A binder for this site on a Rieske domain-containing protein from Ignavibacteriota had to reconcile two kinds of chemistry. An exposed phenylalanine, a proline and nearby leucines offered nonpolar surface, but they lay among glutamates and other polar groups that are costly to bury without a partner.

The target sequence was: MKLCRDELLKENEGKRFLIDDIEVALFKVGGEIYALGNICPHQHSALIYEGFIEEGCVICPLHGWKFQLKDGIMPSGNRGLASYQVKVADGDVYVKILKKEMNW

The starting minibinder, 91 residues long, was: QHYREVYGIKLEERIDKNGKTVVMVRVRTKENPDMDLFMSAREKKDENGKTIMEMIVQDNNGKILRYRFPKTPDYLEEIRKIAIEFLKSIQ

The predicted pose of the binder on its target:
């Protein structure tokens, strides 16, 4: 799934995407792009994209829960965020998401 | 069902890599001395380009509340005031 131009992403800032009812947060950190679930598991709030970046992790701005950018796992070892594969081609950012079921 | 006993509210101010102020509000209680509750505020521009602080909290019903105020010299005191009033509201 193509989400945006690479240049749209600012260093150390998150950007929210809604893809087939899936909340995704993109981050650019150290020039690398990460795709995580945007819903904090604590109270189901779609605010991870507003999180703070610290030492390879994103911190939820409402509850301070900390998730690794590379895999979405909490450093505590608890359940974390979904983590999606990212590809950049010709300045476009692609993320592998489960396709929405299309029925007639 | 226990009322929270607050032992302290710590404000940690940082400047992010984009030069914007971020304030993390950490609350310590008897039940979790490391960190029981977290709130945050960050520097933003409003629709007119004025520098403001936006503080976000989540109430007992899961509703996100956003408090916006000018970034005056006493903005840390305003953040502490909002945090205290919010904590009273959720017991």
């Amino acid at each position: 799934m193509k989400l945006c131009r690479d240049e749209l992403l600012k260093e150390n800032e998150g950007k929210r995407f809604l893809i087939d009812d899936i909340e995704v947060a993109l981050f650019k950190v150290g020039g690398e792009i990460y795709a995580l679930g945007n819903i904090c598991p604590h109270q189901h709030s779609a605010l991870i994209y507003e999180g703070f970046i610290e030492e390879g992790c994103v911190i939820c701005p409402l509850h301070g829960w900390k998730f690794q950018l590379k895999d979405g796992i909490m450093p505590s070892g608890n359940r974390g965020l979904a983590s999606y594969q990212v590809k950049v081609a010709d300045g476009d950012v692609y993320v592998k998401i489960l396709k929405k079921e299309m029925n007639w | 069902q226990h009322y929270r006993e607050v032992y302290g509210i710590k404000l940690e101010e940082r400047i992010d890599k984009n030069g914007k102020t971020v304030v993390m509000v950490r609350v310590r209680t008897k039940e979790n001395p490391d960190m029981d509750l977290f709130m945050s505020a960050r520097e933003k521009k409003d629709e007119n380009g004025k520098t403001i602080m936006e503080m976000i909290v989540q109430d007992n019903n899961g509703k996100i509340l956003r408090y916006r105020f000018p970034k005056t010299p006493d903005y840390l005191e305003e953040i502490r005031k909002i945090a205290i009033e919010f904590l009273k509201s959720i017991q």

All structures and outcomes described here were computed, and remain predictions untested by experiment. The starting design met the target with its β-sheet, placing Val22 against target Phe52, and Phe38, Ile56, Gln58 and Ile64 around the target loop bearing Pro61, Leu62 and His63. Each mutant was compared with the parent, the best design up to that point.

The predicted affinity conferred by R14H+D59T+I64K trailed that of the parent. Binder Arg14 had formed a salt bridge with target Glu54, and Ile64 had rested on target Leu47 and Leu62, while Asp59 had no lasting contact. The mutant could not be placed reliably, but a shorter, largely neutral histidine and a charge beside the leucines were both plausible liabilities.

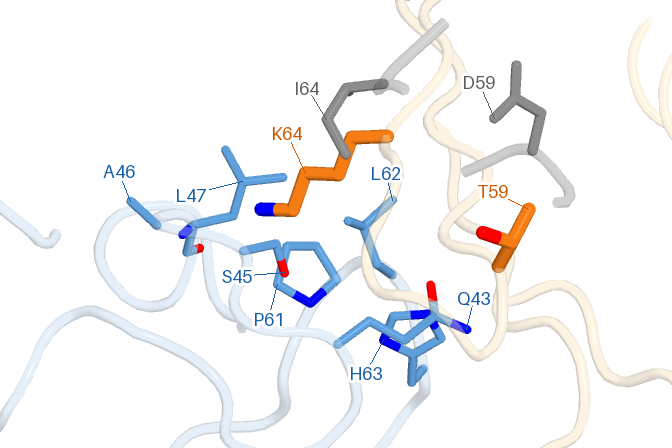
I64K and D59T, overlaid on the parent's pose near target Leu47 and Leu62, with old side chains gray, new ones orange and target residues blue. In every panel, a dashed line is a polar contact in that particular model; the text counts only contacts that most of the models share.

Modelled binding strength for F38Y+R42E+Q58S seemed lower than for the parent, and its pose was uncertain. Binder Phe38 had covered target Pro61 through Gly64, Gln58 had hydrogen-bonded to target His63, and Arg42 to the backbone of target Glu50. Reversing a charge beside that glutamate may have been costly, although no mutation was isolated.

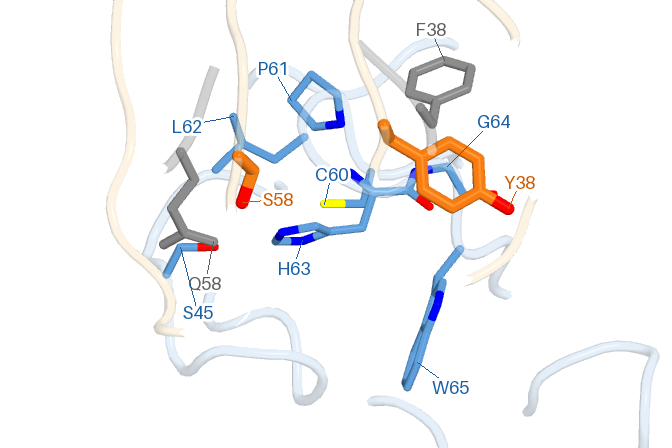
F38Y and Q58S, overlaid on the parent's pose near target Pro61, Leu62 and His63.

The model suggested that M35N+M39K+Q58Y left affinity lower than before, with no dependable pose. In the binder's loop, Met35 had made no steady contact, while Met39 had grazed target Pro61 and Leu62. A lysine there, or a bulky ring replacing the amide bonded to target His63, might have fitted poorly.

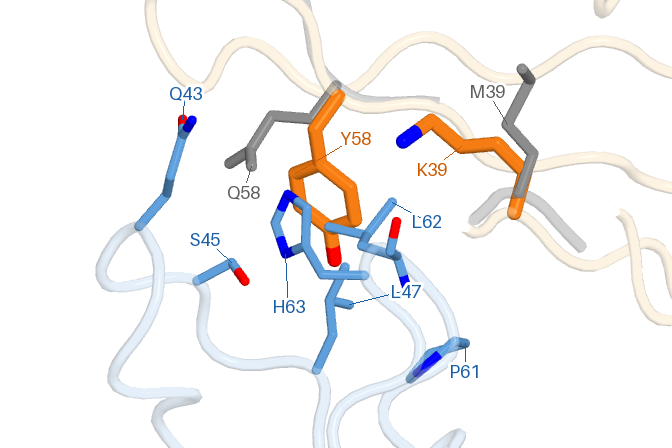
Q58Y and M39K, overlaid on the parent's pose near target Leu62 and His63.

The predicted affinity conferred by Q58E roughly equalled that of the parent, which was retained. Glutamate preserves glutamine's shape and could still accept a hydrogen bond from target His63, but the pose was too uncertain to show this.

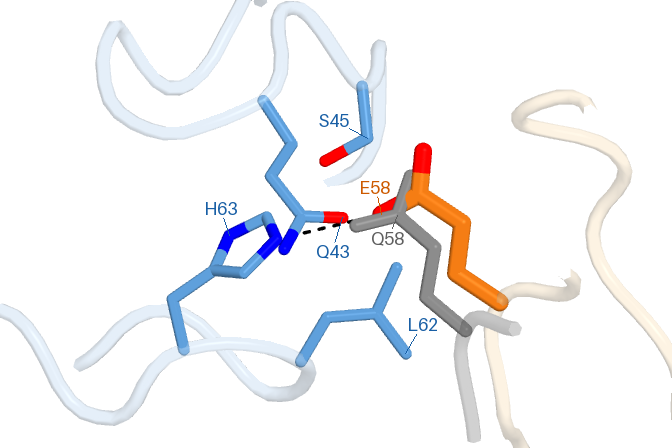
Q58E near target Gln43, Leu62 and His63.

Computed binding strength for M39L+D59V+I64V seemed lower than for the parent. Of these binder positions, only 64 had made substantial contact, and valine would reach less far toward target Leu47 and Leu62. Without a reliable pose, that explanation remained conjecture.

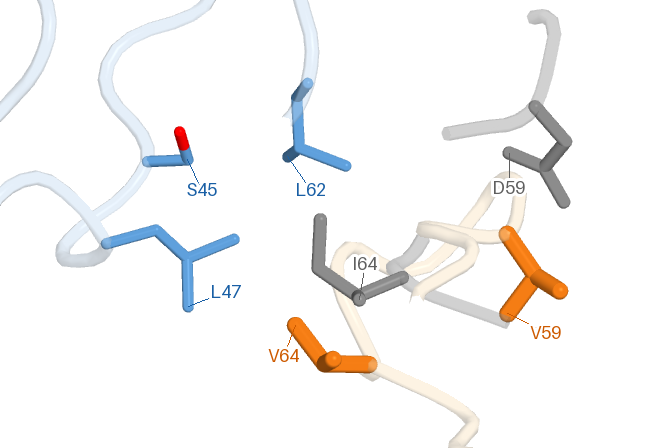
I64V and D59V near target Leu47 and Leu62.

The model suggested that V22R+R28K+E54D left affinity lower than before, and it settled on no pose. Binder Arg28 had lacked a steady contact, and binder Glu54 had lain near the like charge of target Glu50, which aspartate would not neutralize. Arginine at 22 may have been a poor substitute for the nonpolar valine against target Phe52.

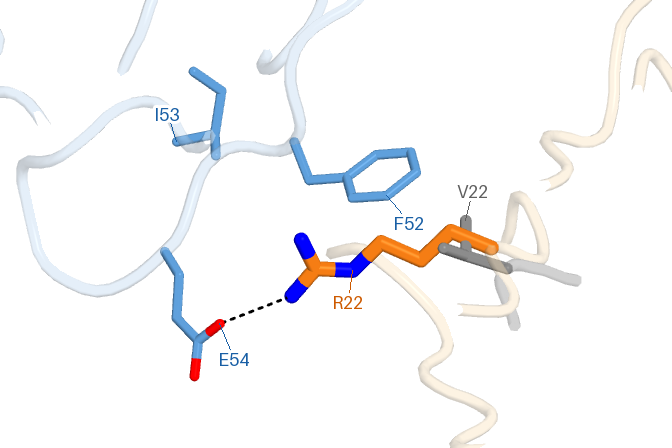
V22R near target Phe52, Ile53 and Glu54.

The predicted affinity conferred by F38V+R42N+I56F trailed that of the parent. The binder lost the ring covering the target's Pro61 loop and the arginine reaching target Glu50, while position 56, against target Pro61 and Leu62, grew bulkier. The ill-defined pose left these effects inseparable.

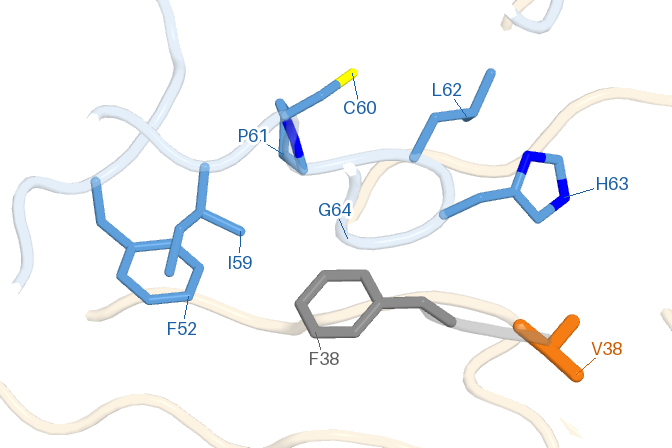
F38V near target Pro61, Leu62, His63 and Gly64.

Predicted binding strength for V22I seemed higher than for the parent, and the mutation was carried forward. Both side chains, on the binder's second strand, lay against target Phe52. Isoleucine's extra carbon probably covered the ring more fully while preserving the β-branching that suits a strand.

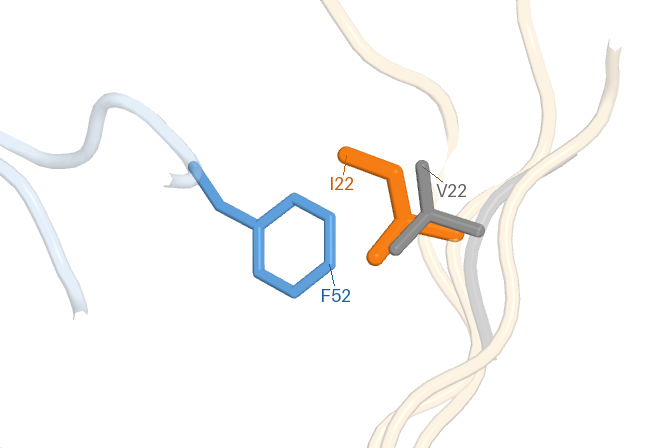
V22I beside target Phe52.

The model suggested that R14E+D16E+I64L left affinity lower than before, with the pose unresolved. Binder Asp16 had no persistent partner, but R14E replaced the salt bridge to target Glu54 with a potential repulsion. Leucine at 64 also reshaped the surface offered to the target's leucines.

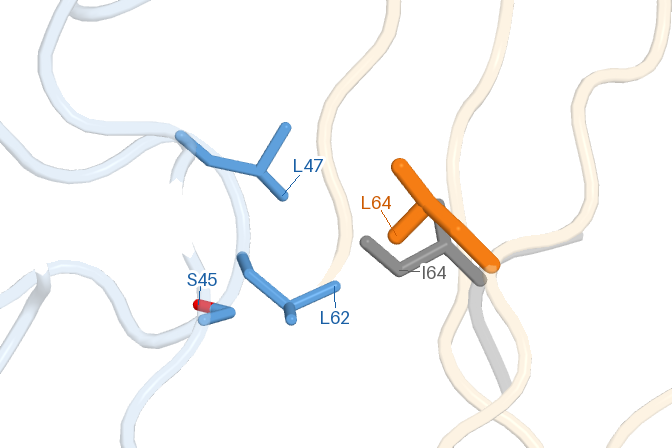
I64L near target Leu47 and Leu62.

The predicted affinity conferred by I22V+M24E+I64L fell far below that of the parent. Besides undoing the gain at 22 and again altering 64, the mutant put a carboxylate where binder Met24 had brushed target Phe52 and Ile59. Burying that charge was plausibly expensive, though no trustworthy pose emerged.

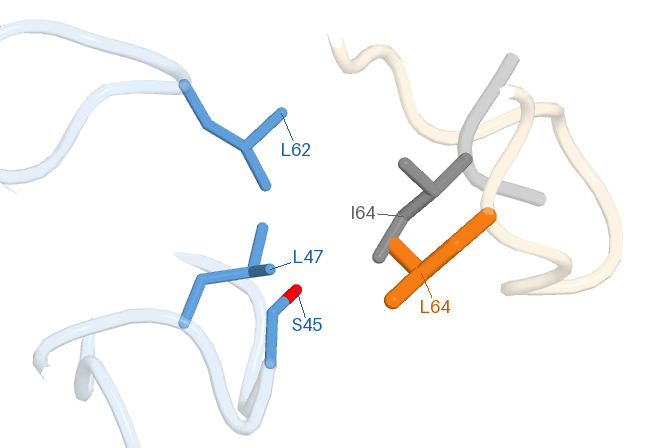
I64L near target Ser45, Leu47 and Leu62.

Modelled binding strength for K17P+L37M+Q58E seemed higher than for the parent, and all three mutations were kept. Binder Pro17 retained the lysine's contact with target Asn12 and added target Ile53, while neighbouring Asn18 gained a hydrogen bond to Asn12. Binder Glu58 still bonded to target His63 but leaned on Gln43 instead of Leu62. Binder Met37 made no steady contact, and Arg42 lost a bond to the backbone of target Gly51. Since Q58E alone had been neutral in an earlier parent, a proline-stiffened loop was an attractive but unproven explanation.

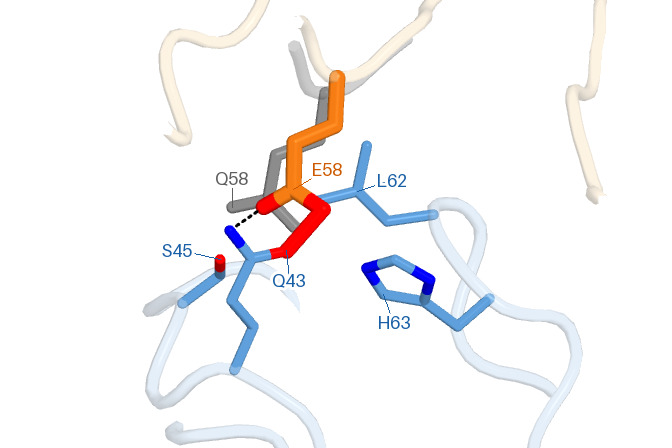
Q58E among target Gln43, Ser45, Leu62 and His63.

The model suggested that Y7I+I56M+V57A left affinity higher than before, making this mutant the parent. Binder Met56, longer and more flexible than isoleucine, reached target Leu47 as well as Pro61 and Leu62. Position 7 stayed clear of the target and position 57 remained marginal. Meanwhile, binder Met37 took over from Phe38 against target Pro61, Leu62 and His63, so the gain may have reflected broader repacking.

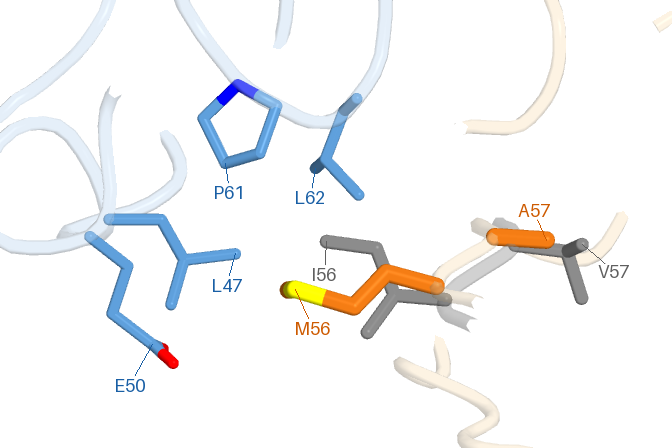
I56M and V57A near target Leu47, Pro61 and Leu62.

The predicted affinity conferred by I22K lagged far behind that of the parent. The lysine still touched target Phe52, and binder Met24 and Phe38 gained contacts, but binder Pro17 lost target Ile53 and Asn18 lost target Asn12. A charge at this largely nonpolar contact apparently unsettled the adjoining loop, consistent with the earlier arginine mutant.

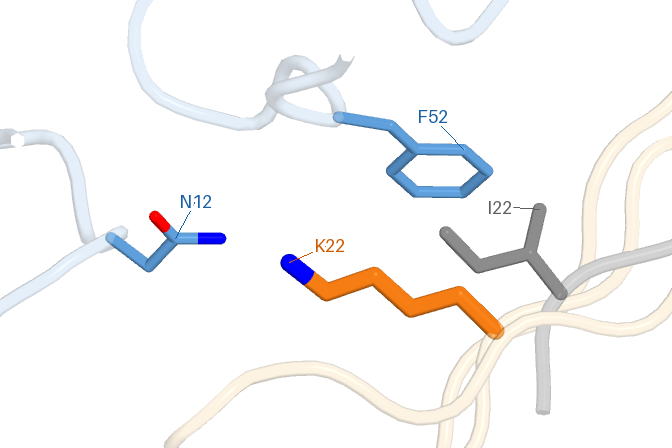
I22K near target Phe52 and Asn12.

Computed binding strength for R26Y+D36S+L87V seemed lower than for the parent. None of these binder positions held a steady target contact before or afterwards. However, binder Met37 withdrew from target Pro61, Leu62 and His63 as Phe38 partly replaced it and Met24 met target Phe52, pointing to an indirect effect.

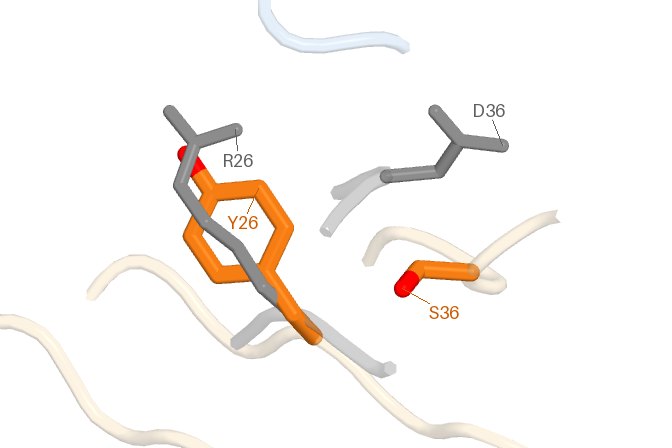
R26Y and D36S, with no target residue close enough to be drawn.

The model suggested that R14K+D36S+L87V left affinity lower than before. Binder Lys14 preserved the salt bridge to target Glu54, yet Met37 again gave way to Phe38. The shared mutations were the likelier cause, perhaps because Asp36 helped position the adjacent methionine, although helical Leu87 could not be excluded.

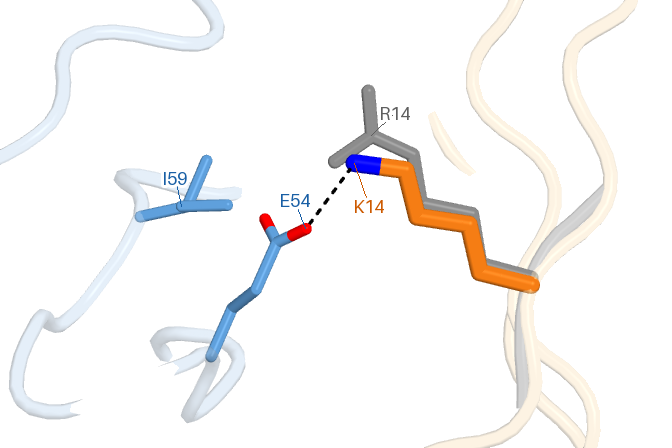
R14K near target Glu54 and Ile59.

The predicted affinity conferred by I22Y+K50N+E58Q exceeded that of the parent, and the mutations were adopted. Binder Tyr22 kept the contact with target Phe52 and added a hydrogen bond to target Glu54, suiting a spot where aromatic and acidic groups adjoin. Binder Asn50, like the lysine, had no steady partner, and the restored Gln58 kept target Leu62 but left Gln43. Tyrosine offered the clearest rationale, but was not tested alone.

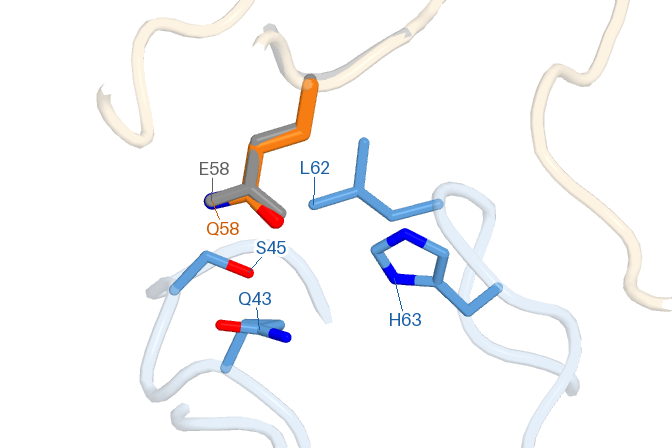
E58Q near target Gln43, Leu62 and His63.

This mutant was the best design overall, with a well-defined modelled interface and a far better predicted outcome than the starting design.

Its sequence was: QHYREVIGIKLEERIDPNGKTYVMVRVRTKENPDMDMFMSAREKKDENGNTIMEMMAQDNNGKILRYRFPKTPDYLEEIRKIAIEFLKSIQ

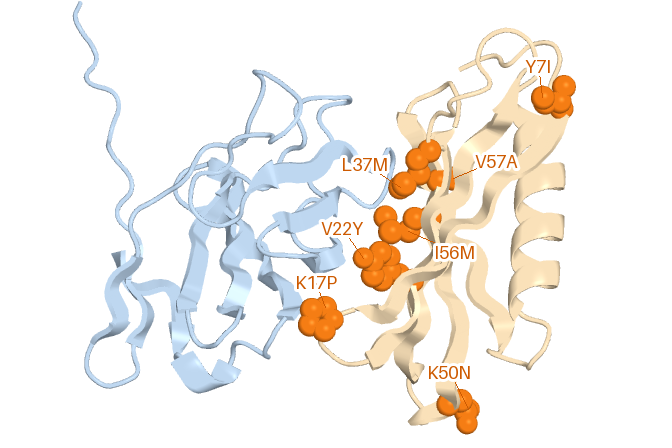
The final complex, with the target pale blue, the binder pale orange and side chains differing from the start as orange spheres.

Taken together, the predictions favored uncharged cover for the target's two nonpolar patches. Against target Phe52, binder position 22 did better with isoleucine than valine, and the best design held a tyrosine that also reached target Glu54. Around target Leu47, Pro61 and Leu62, the favored arrangement was binder Met37, Met56 and Ile64, with glutamine or glutamate tolerated at 58. At the rim, binder Arg14 and Arg66 paired with target Glu54 and Glu50, Ser40 and Arg42 bonded to the target backbone, and Pro17 and Asn18 engaged target Asn12. The clearest thing to avoid was a positive charge at binder position 22. Less certainly, because the mutations came in groups, the predictions also disfavored acidic residues at 14, 24 and 42, replacement of Ile64, and changes that displaced Met37 from the target loop.